Biochemist: Which surface does this minibinder cover? Its target is the regulatory protein TetR from Mycobacteriales.

Target: MAQDWLVGGVRADSARNRLLDVAATIVAQRGIDRFEINDLAARAHCSRATVYRHVGGKQAIVETVLGVASVHIVDTVREAVVSLHGPERAQVAIEVALREIRADPVTSQFIRSGRFLEGTRLVLHSPVVARIAAELIDLDPTDNVPAALAVRSVLALLIWPASTPELEIQMIEELAVAVCRH

Starting design, 73 residues: SDDEDEEFFRSVVRFFRDLMRRLRRRRPVSREERRLAGLVLAFAAALYRAAYGASEERDERFFERFERFLDDE

In silico complex, binder last:
């Protein structure tokens, strides 16, 4: 009855979660390029071997940290738009996505890394990204033009923000109408 | 290589399963929410890999495979 565990499966999940939280903090502070396993092990008071066993190497850790942050952002967008439709839904989805991506310490570091641009071919060519966008904006899945427009517009605004927040909102309003087209 | 692609796929599947466990502890997760979360996680992982050196052909095969995984459960 008295589980020592607190020990075993629950503790292993806690160790992994703790390591991933520390890793996210390091990425937020130093960026992806300066993330090092030695720093993670030191902050977590464990060995490099323990890090590798629970969370893997640098690539796996950063993939996970970035992935978890991205899922959180998309969930926030979905919740913000769940009761909206049409151009209003598209406008709010784009506004919330930009705000959350810029505010999240992990995704914002990735955007600023310069390496983000090397990944843009995937963003522009992947039908998966278009499906995510179409679901969030409630678009016809058989027409990929609106989703492609939305994705490219968000990408452009991440790279080259509008000069003022007011201008950006106006641009997004126009984009939302175009995405929902008539 | 094929070995690197397999490790990447398995890594993303493991991360997806870990994420679903955490979410389900708080509330039920619909099949639609599960699929969206999986697509987002896979996209983010592939974007990182593309930014740090993976080819587009490997990404296309990964996405096709991962989408089948999501469908099959």
């Amino acid at each position: 009855m008295a589980q020592d565990w607190l020990v075993g499966g629950v503790r292993a999940d806690s160790a992994r979660n703790r390591l991933l939280d520390v890793a996210a903090t390091i990425v937020a502070q130093r960026g992806i390029d300066r993330f090092e396993i030695n720093d993670l092990a030191a902050r977590a008071h464990c060995s490099r071997a323990t890090v590798y066993r629970h969370v893997g190497g640098k690539q796996a850790i950063v993939e996970t940290v970035l992935g978890v942050a991205s899922v959180h952002i998309v969930d926030t967008v979905r919740e913000a738009v769940v009761s909206l439709h049409g151009p209003e839904r598209a406008q709010v989805a784009i506004e919330v996505a930009l705000r959350e991506i810029r505010a999240d310490p992990v995704t914002s570091q990735f955007i600023r890394s310069g390496r983000f641009l090397e990944g843009t071919r995937l963003v522009l060519h992947s039908p998966v990204v278009a499906r995510i966008a179409a679901e969030l904006i409630d678009l016809d899945p058989t027409d990929n033009v609106p989703a492609a427009l939305a994705v490219r517009s968000v990408l452009a605004l991440l790279i080259w923000p509008a000069s003022t927040p007011e201008l950006e909102i106006q641009m997004i309003e126009e984009l939302a109408v175009a995405v929902c087209r008539h | 290589s094929d070995d690197e692609d397999e490790e990447f796929f398995r890594s993303v599947v493991r991360f997806f399963r870990d994420l679903m466990r955490r979410l389900r502890r708080r509330r039920p997760v619909s099949r639609e929410e599960r699929r969206l979360a999986g697509l987002v996680l896979a996209f983010a992982a592939a974007l990182y890999r593309a930014a740090y050196g993976a080819s587009e052909e490997r990404d296309e095969r990964f996405f096709e495979r991962f989408e089948r995984f999501l469908d099959d459960e």

Structural biologist: It covers a helical face of TetR, where hydrophobic side chains lie among charged ones. The binder's second helix runs across the middle, flanked by its first and third. All structures here, and every verdict on whether an edit strengthens, weakens or maintains binding, come from computation rather than measurement.

Biochemist: The first round gives the binder arginine in place of Phe8 and phenylalanine in place of Ala50. What happens?

Structural biologist: Predicted affinity decreases sharply. In the starting design, Phe8 rests against the target's Glu63, while Ala50 just grazes its Glu118, Gly119 and Leu122. The variant cannot be placed reliably, so lost packing at 8 and crowding at 50 are only inferences.

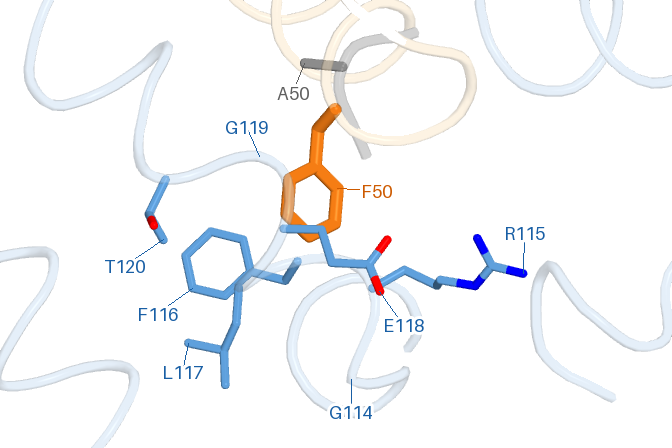
Phenylalanine (orange) in place of Ala50 (gray), overlaid on the earlier pose near target residues Glu118 and Gly119 (blue). Each close-up shows one of several predicted models, with close polar atoms joined by dashes; the text goes by what most predictions agree on, which may be fewer bonds.

Biochemist: What about methionine in place of Leu39 and asparagine in place of Leu47, in the second helix?

Structural biologist: That pair is predicted to diminish binding greatly. Leu39 lies against the target's Val128 and Ile132, and Leu47 against its Phe110 and Gly119. No dependable complex emerges, but a polar amide plausibly suits this greasy surface poorly.

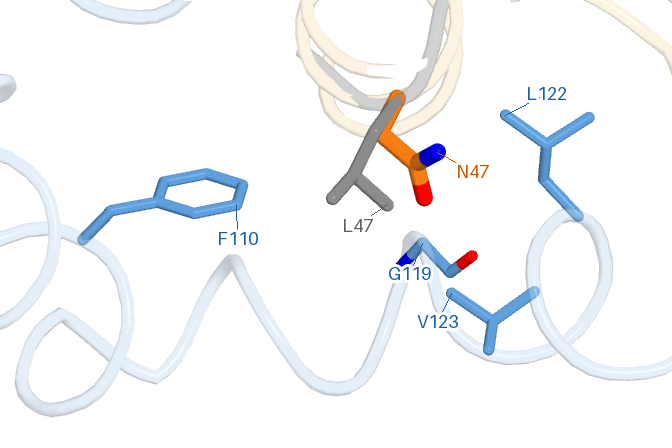
Asparagine in place of Leu47, superimposed on the earlier pose beside target residues Phe110, Gly119 and Val123.

Biochemist: And valine in place of Arg14 with tyrosine in place of Phe15, in the first helix?

Structural biologist: Predicted affinity falls steeply. Valine should relieve repulsion from the target's Arg16, while tyrosine adds a hydroxyl to a ring that sits against TetR's Ala60 and Thr64. There may be no room for it, though the variant's position is uncertain.

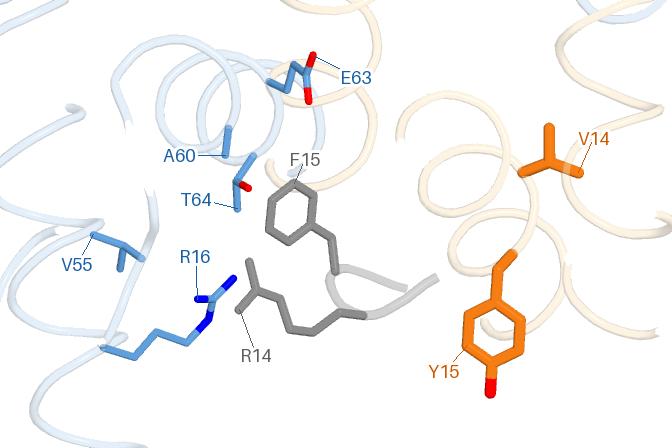
Valine in place of Arg14 and tyrosine in place of Phe15, overlaid on the earlier pose near target residues Arg16, Ala60 and Thr64.

Biochemist: How does the binder fare with aspartate in place of Glu32 and glycine in place of Ala51?

Structural biologist: A large decrease in affinity is predicted, with no trustworthy binding arrangement. Aspartate keeps the negative charge that Glu32 holds near the target's Glu135. Glycine removes the methyl group touching TetR's Phe110 and Arg115, and may also loosen the helix.

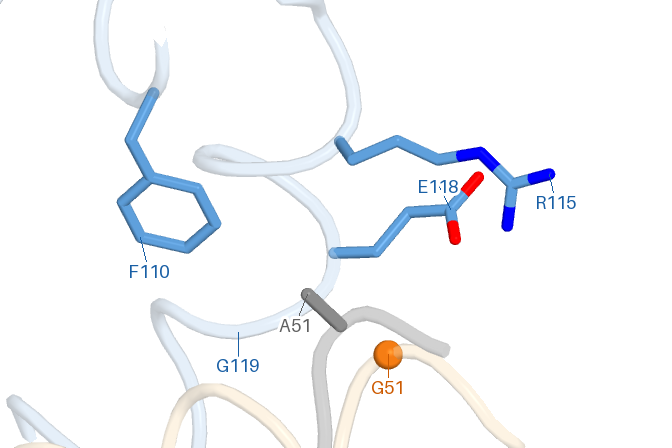
Glycine in place of Ala51, set onto the earlier pose beside target residues Phe110 and Arg115.

Biochemist: What about alanine in place of Val40 and leucine in place of Phe63?

Structural biologist: Together they are predicted to boost binding greatly, making this the best design so far, and both carry forward. Ala40 keeps the target's Val71 and Val74 but gives up its Ser70 and Ile132. Leu63, in the third helix, meets TetR's Leu122 and Val128 just as phenylalanine does. Elsewhere, binder Leu36 gains packing against target Arg78, and binder Glu56 loses a hydrogen bond to target His125. Smaller side chains may let the helices settle differently, but the contacts don't explain so large a gain.

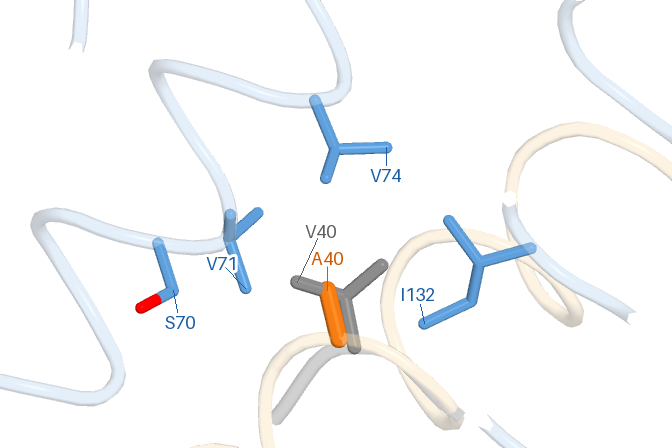
Alanine in place of Val40, with target residues Ser70, Val71, Val74 and Ile132.

Biochemist: On that design, what comes of leucine in place of Tyr48 and arginine in place of Tyr52?

Structural biologist: Predicted affinity decreases a great deal. Leu48 still meets the target's Val62, Glu63 and Leu66. Arg52 forms a salt bridge with that same Glu63, but abandons tyrosine's hydrogen bond to TetR's Asp33 and its packing against Ile32 and Arg115 there. Binder Ala51 also loses target Phe110. The new charge pair apparently cannot compensate.

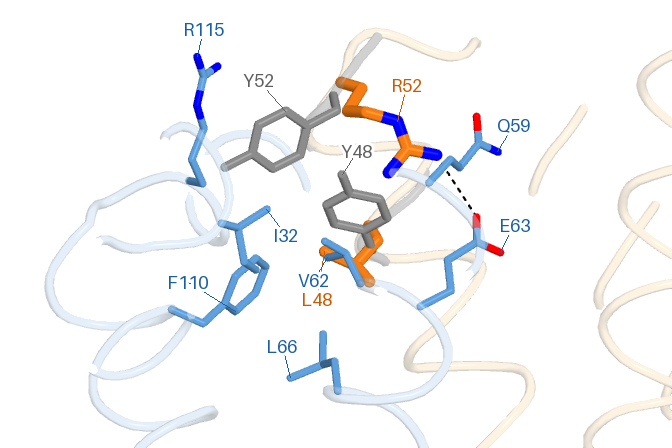
Leucine in place of Tyr48 and arginine in place of Tyr52, with target residues Ile32, Glu63 and Arg115.

Biochemist: And glutamate in place of Tyr52 with phenylalanine in place of Asp59?

Structural biologist: These are predicted to diminish binding. Glu52 pairs with the target's Arg115, but the hydrogen bond to its Asp33 disappears again. Phe59 touches target Leu122 as aspartate does, while binder Phe43 loses that contact. Either edit could be responsible.

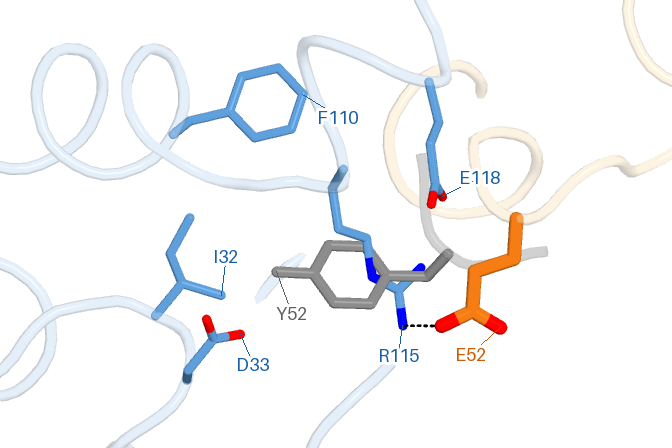
Glutamate in place of Tyr52, with target residues Ile32, Asp33 and Arg115.

Biochemist: What follows from leucine in place of Arg22 and phenylalanine in place of Tyr48?

Structural biologist: Predicted affinity decreases. Leu22 hardly reaches the target's Asn17, which arginine lies against. Phe48 retains TetR's Gln59, Val62 and Glu63 but loses its Leu66. Thinner packing at either site may account for the decline.

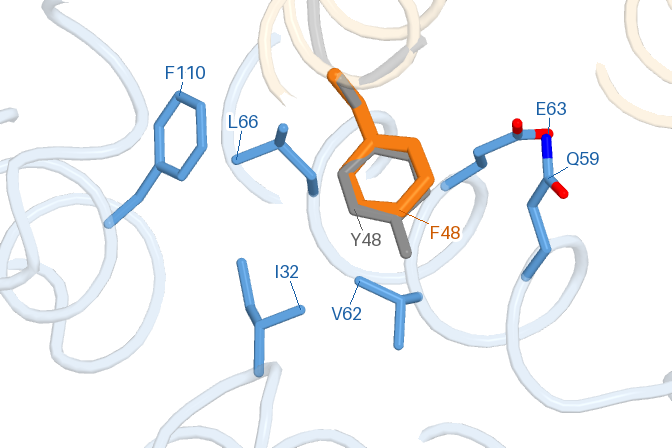
Phenylalanine in place of Tyr48, with target residues Gln59, Val62, Glu63 and Leu66.

Biochemist: What does histidine in place of Tyr52 do on its own?

Structural biologist: It is predicted to diminish binding severely, and leaves no reliable model of the complex. This round isolates position 52. Histidine is aromatic and can hydrogen-bond, but it may be too short to reach the target's Asp33 while packing against its Ile32 and Arg115.

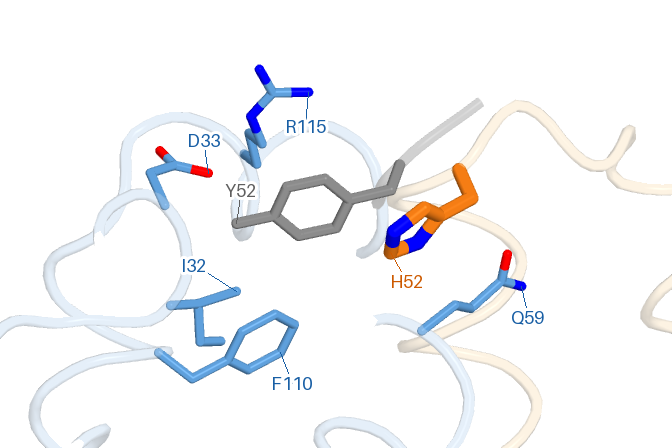
Histidine in place of Tyr52, overlaid on the earlier pose near target residues Ile32, Asp33 and Arg115.

Biochemist: How about histidine in place of Phe8 and methionine in place of Leu63?

Structural biologist: Computed affinity drops far below that of the best design so far. Histidine puts a more polar ring where Phe8 meets the target's Glu63, and methionine a more flexible chain where Leu63 meets its Leu122 and Val128. Both might weaken packing, but the new contacts are unresolved.

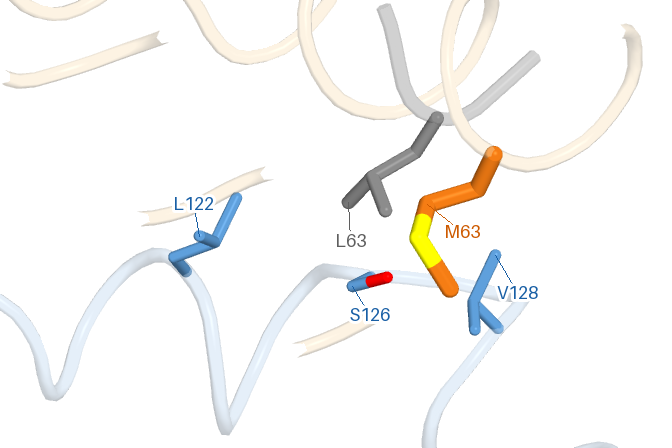
Methionine in place of Leu63, superimposed on the earlier pose beside target residues Leu122, Ser126 and Val128.

Biochemist: And glycine in place of Arg27, in a loop, with isoleucine in place of Ala44?

Structural biologist: Binding is predicted to diminish greatly. Glycine cannot keep arginine's salt bridge to the target's Asp75. Ala44 skims TetR's Leu66, Gly67 and Ser70, where a branched side chain could push the helices apart. Without a credible placement, that remains conjecture.

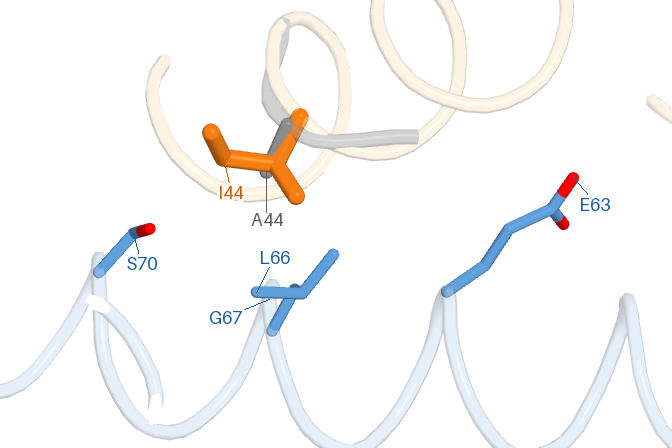
Isoleucine in place of Ala44, with target residues Leu66, Gly67 and Ser70.

Biochemist: What happens with glycine in place of both Ala46 and Glu67?

Structural biologist: Predicted affinity decreases steeply, and the binder's position becomes uncertain. Ala46 only brushes the target's Leu122, whereas Glu67 makes a salt bridge with its Arg131. Glycines would remove that pairing and could destabilize both the second and third helices.

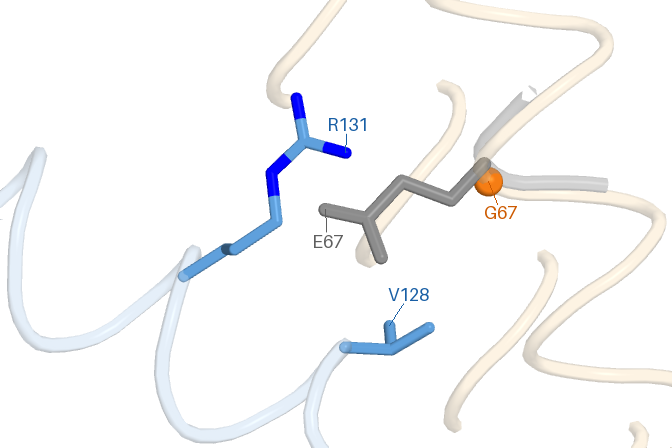
Glycine in place of Glu67, with target residues Val128 and Arg131.

Biochemist: What does serine in place of Phe15 do?

Structural biologist: Predicted affinity increases, so serine joins the best design so far. Before the edit, the ring lies against the target's Thr64 and Val68. Serine still touches that threonine and hydrogen-bonds to both it and target Arg16, while binder Arg22 gains a salt bridge to target Asp21. A short hydroxyl side chain seems well matched to these polar neighbors.

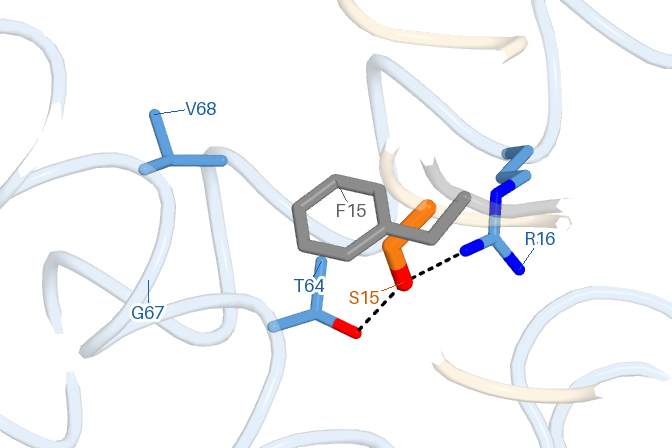
Serine in place of Phe15, with target residues Arg16, Thr64 and Val68.

Biochemist: From there, what about phenylalanine in place of Leu36 and lysine in place of Glu56?

Structural biologist: They are predicted to diminish binding sharply. Phe36 keeps leucine's target partners, Val74, Arg78, Ile132 and Glu135, and adds Leu136 to them. Lys56 touches TetR's His125 but forfeits the salt bridge to its Arg121, and binder Ser15 loses its bond to target Arg16. Charge reversal, extra bulk or both may be at fault.

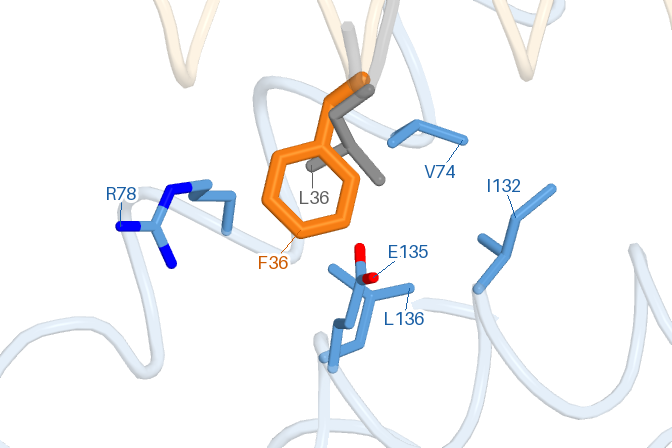
Phenylalanine in place of Leu36, with target residues Val74, Arg78, Ile132 and Leu136.

Biochemist: And methionine in place of Arg14, again with phenylalanine in place of Leu36?

Structural biologist: A large decrease in affinity is predicted, with no dependable geometry. Methionine replaces an arginine that rests against the target's Arg16 despite their like charges. Two losses sharing Phe36 suggest that leucine better fits the patch around TetR's Val74 and Ile132, although neither round isolates it.

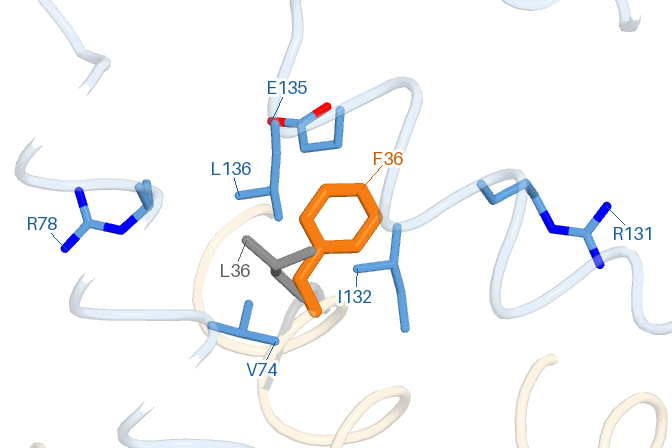
Phenylalanine in place of Leu36, overlaid on the earlier pose near target residues Val74, Ile132 and Glu135.

Biochemist: What comes of tyrosine in place of Ser15 and aspartate in place of Glu67?

Structural biologist: Expected affinity decreases greatly. Tyrosine's hydroxyl probably sits too far out to reproduce serine's bonds to the target's Arg16 and Thr64, and aspartate may fall short of its Arg131. The modelled complex is too uncertain to confirm either idea.

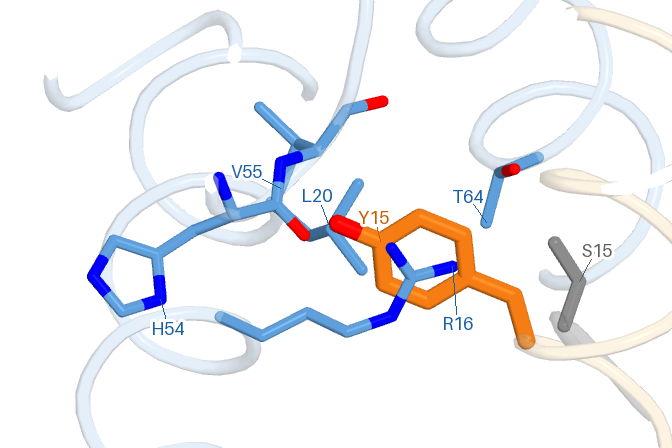
Tyrosine in place of Ser15, set onto the earlier pose beside target residues Arg16, His54 and Thr64.

Biochemist: How about valine in place of Ala40 and serine in place of Asp59?

Structural biologist: This pair is predicted to boost binding, and both edits stay. Valine regains the target's Ser70 and Ile132 while keeping its Val71 and Val74. Ser59 touches target Leu122 as aspartate does, without holding a charge against that hydrophobic side chain. Either could help, and valine's return cautions against crediting alanine for the earlier gain.

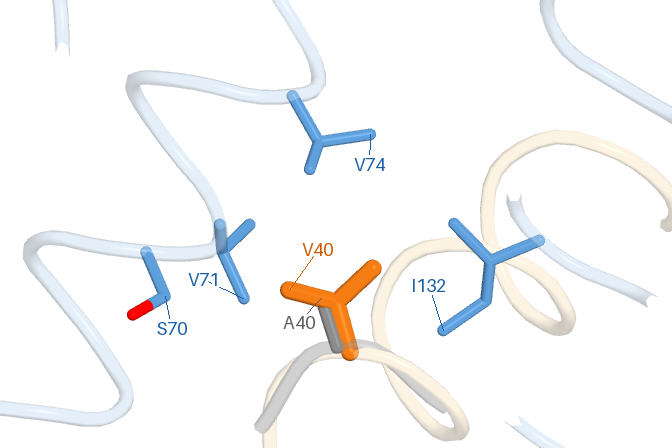
Valine in place of Ala40, with target residues Ser70, Val71, Val74 and Ile132.

Biochemist: Which design is best overall?

Structural biologist: That last one, with predicted affinity far above the starting design's. It has serine in place of both Phe15 and Asp59, and leucine in place of Phe63.

Its sequence is: SDDEDEEFFRSVVRSFRDLMRRLRRRRPVSREERRLAGLVLAFAAALYRAAYGASEERSERFLERFERFLDDE

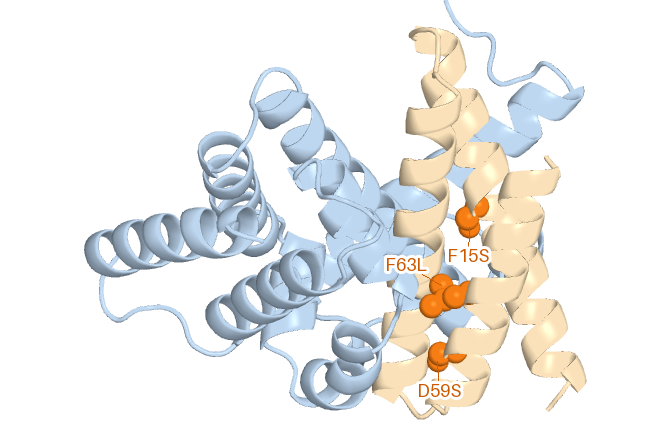
The whole final complex, with the target pale blue, the binder pale orange and side chains that differ from the start as orange spheres.

Biochemist: So what does this target want from a binder?

Structural biologist: The predictions favor a hydrophobic second helix, with the binder's Leu36, Leu39, Val40, Phe43 and Leu47 covering the target's Val71, Val74, Phe110, Val123, Val128 and Ile132. They favor keeping alanine at binder positions 44 and 51 and tyrosine at 48 and 52. The evidence is clearest for Tyr52, which hydrogen-bonds to target Asp33.

On the flanking helices, they favor a small hydroxyl side chain at 15, facing TetR's Arg16 and Thr64. With support only from paired edits, they also favor phenylalanine at 8, serine at 59, leucine at 63 and glutamates at 56 and 67, near the target's His125 and Arg131. Edits to avoid, judging mostly from pairs with lower predicted affinity, include glycine in the helices, extra bulk at 36, 44 or 50, a polar side chain at 47, a positive charge at 56, and trading Tyr52 for a salt bridge.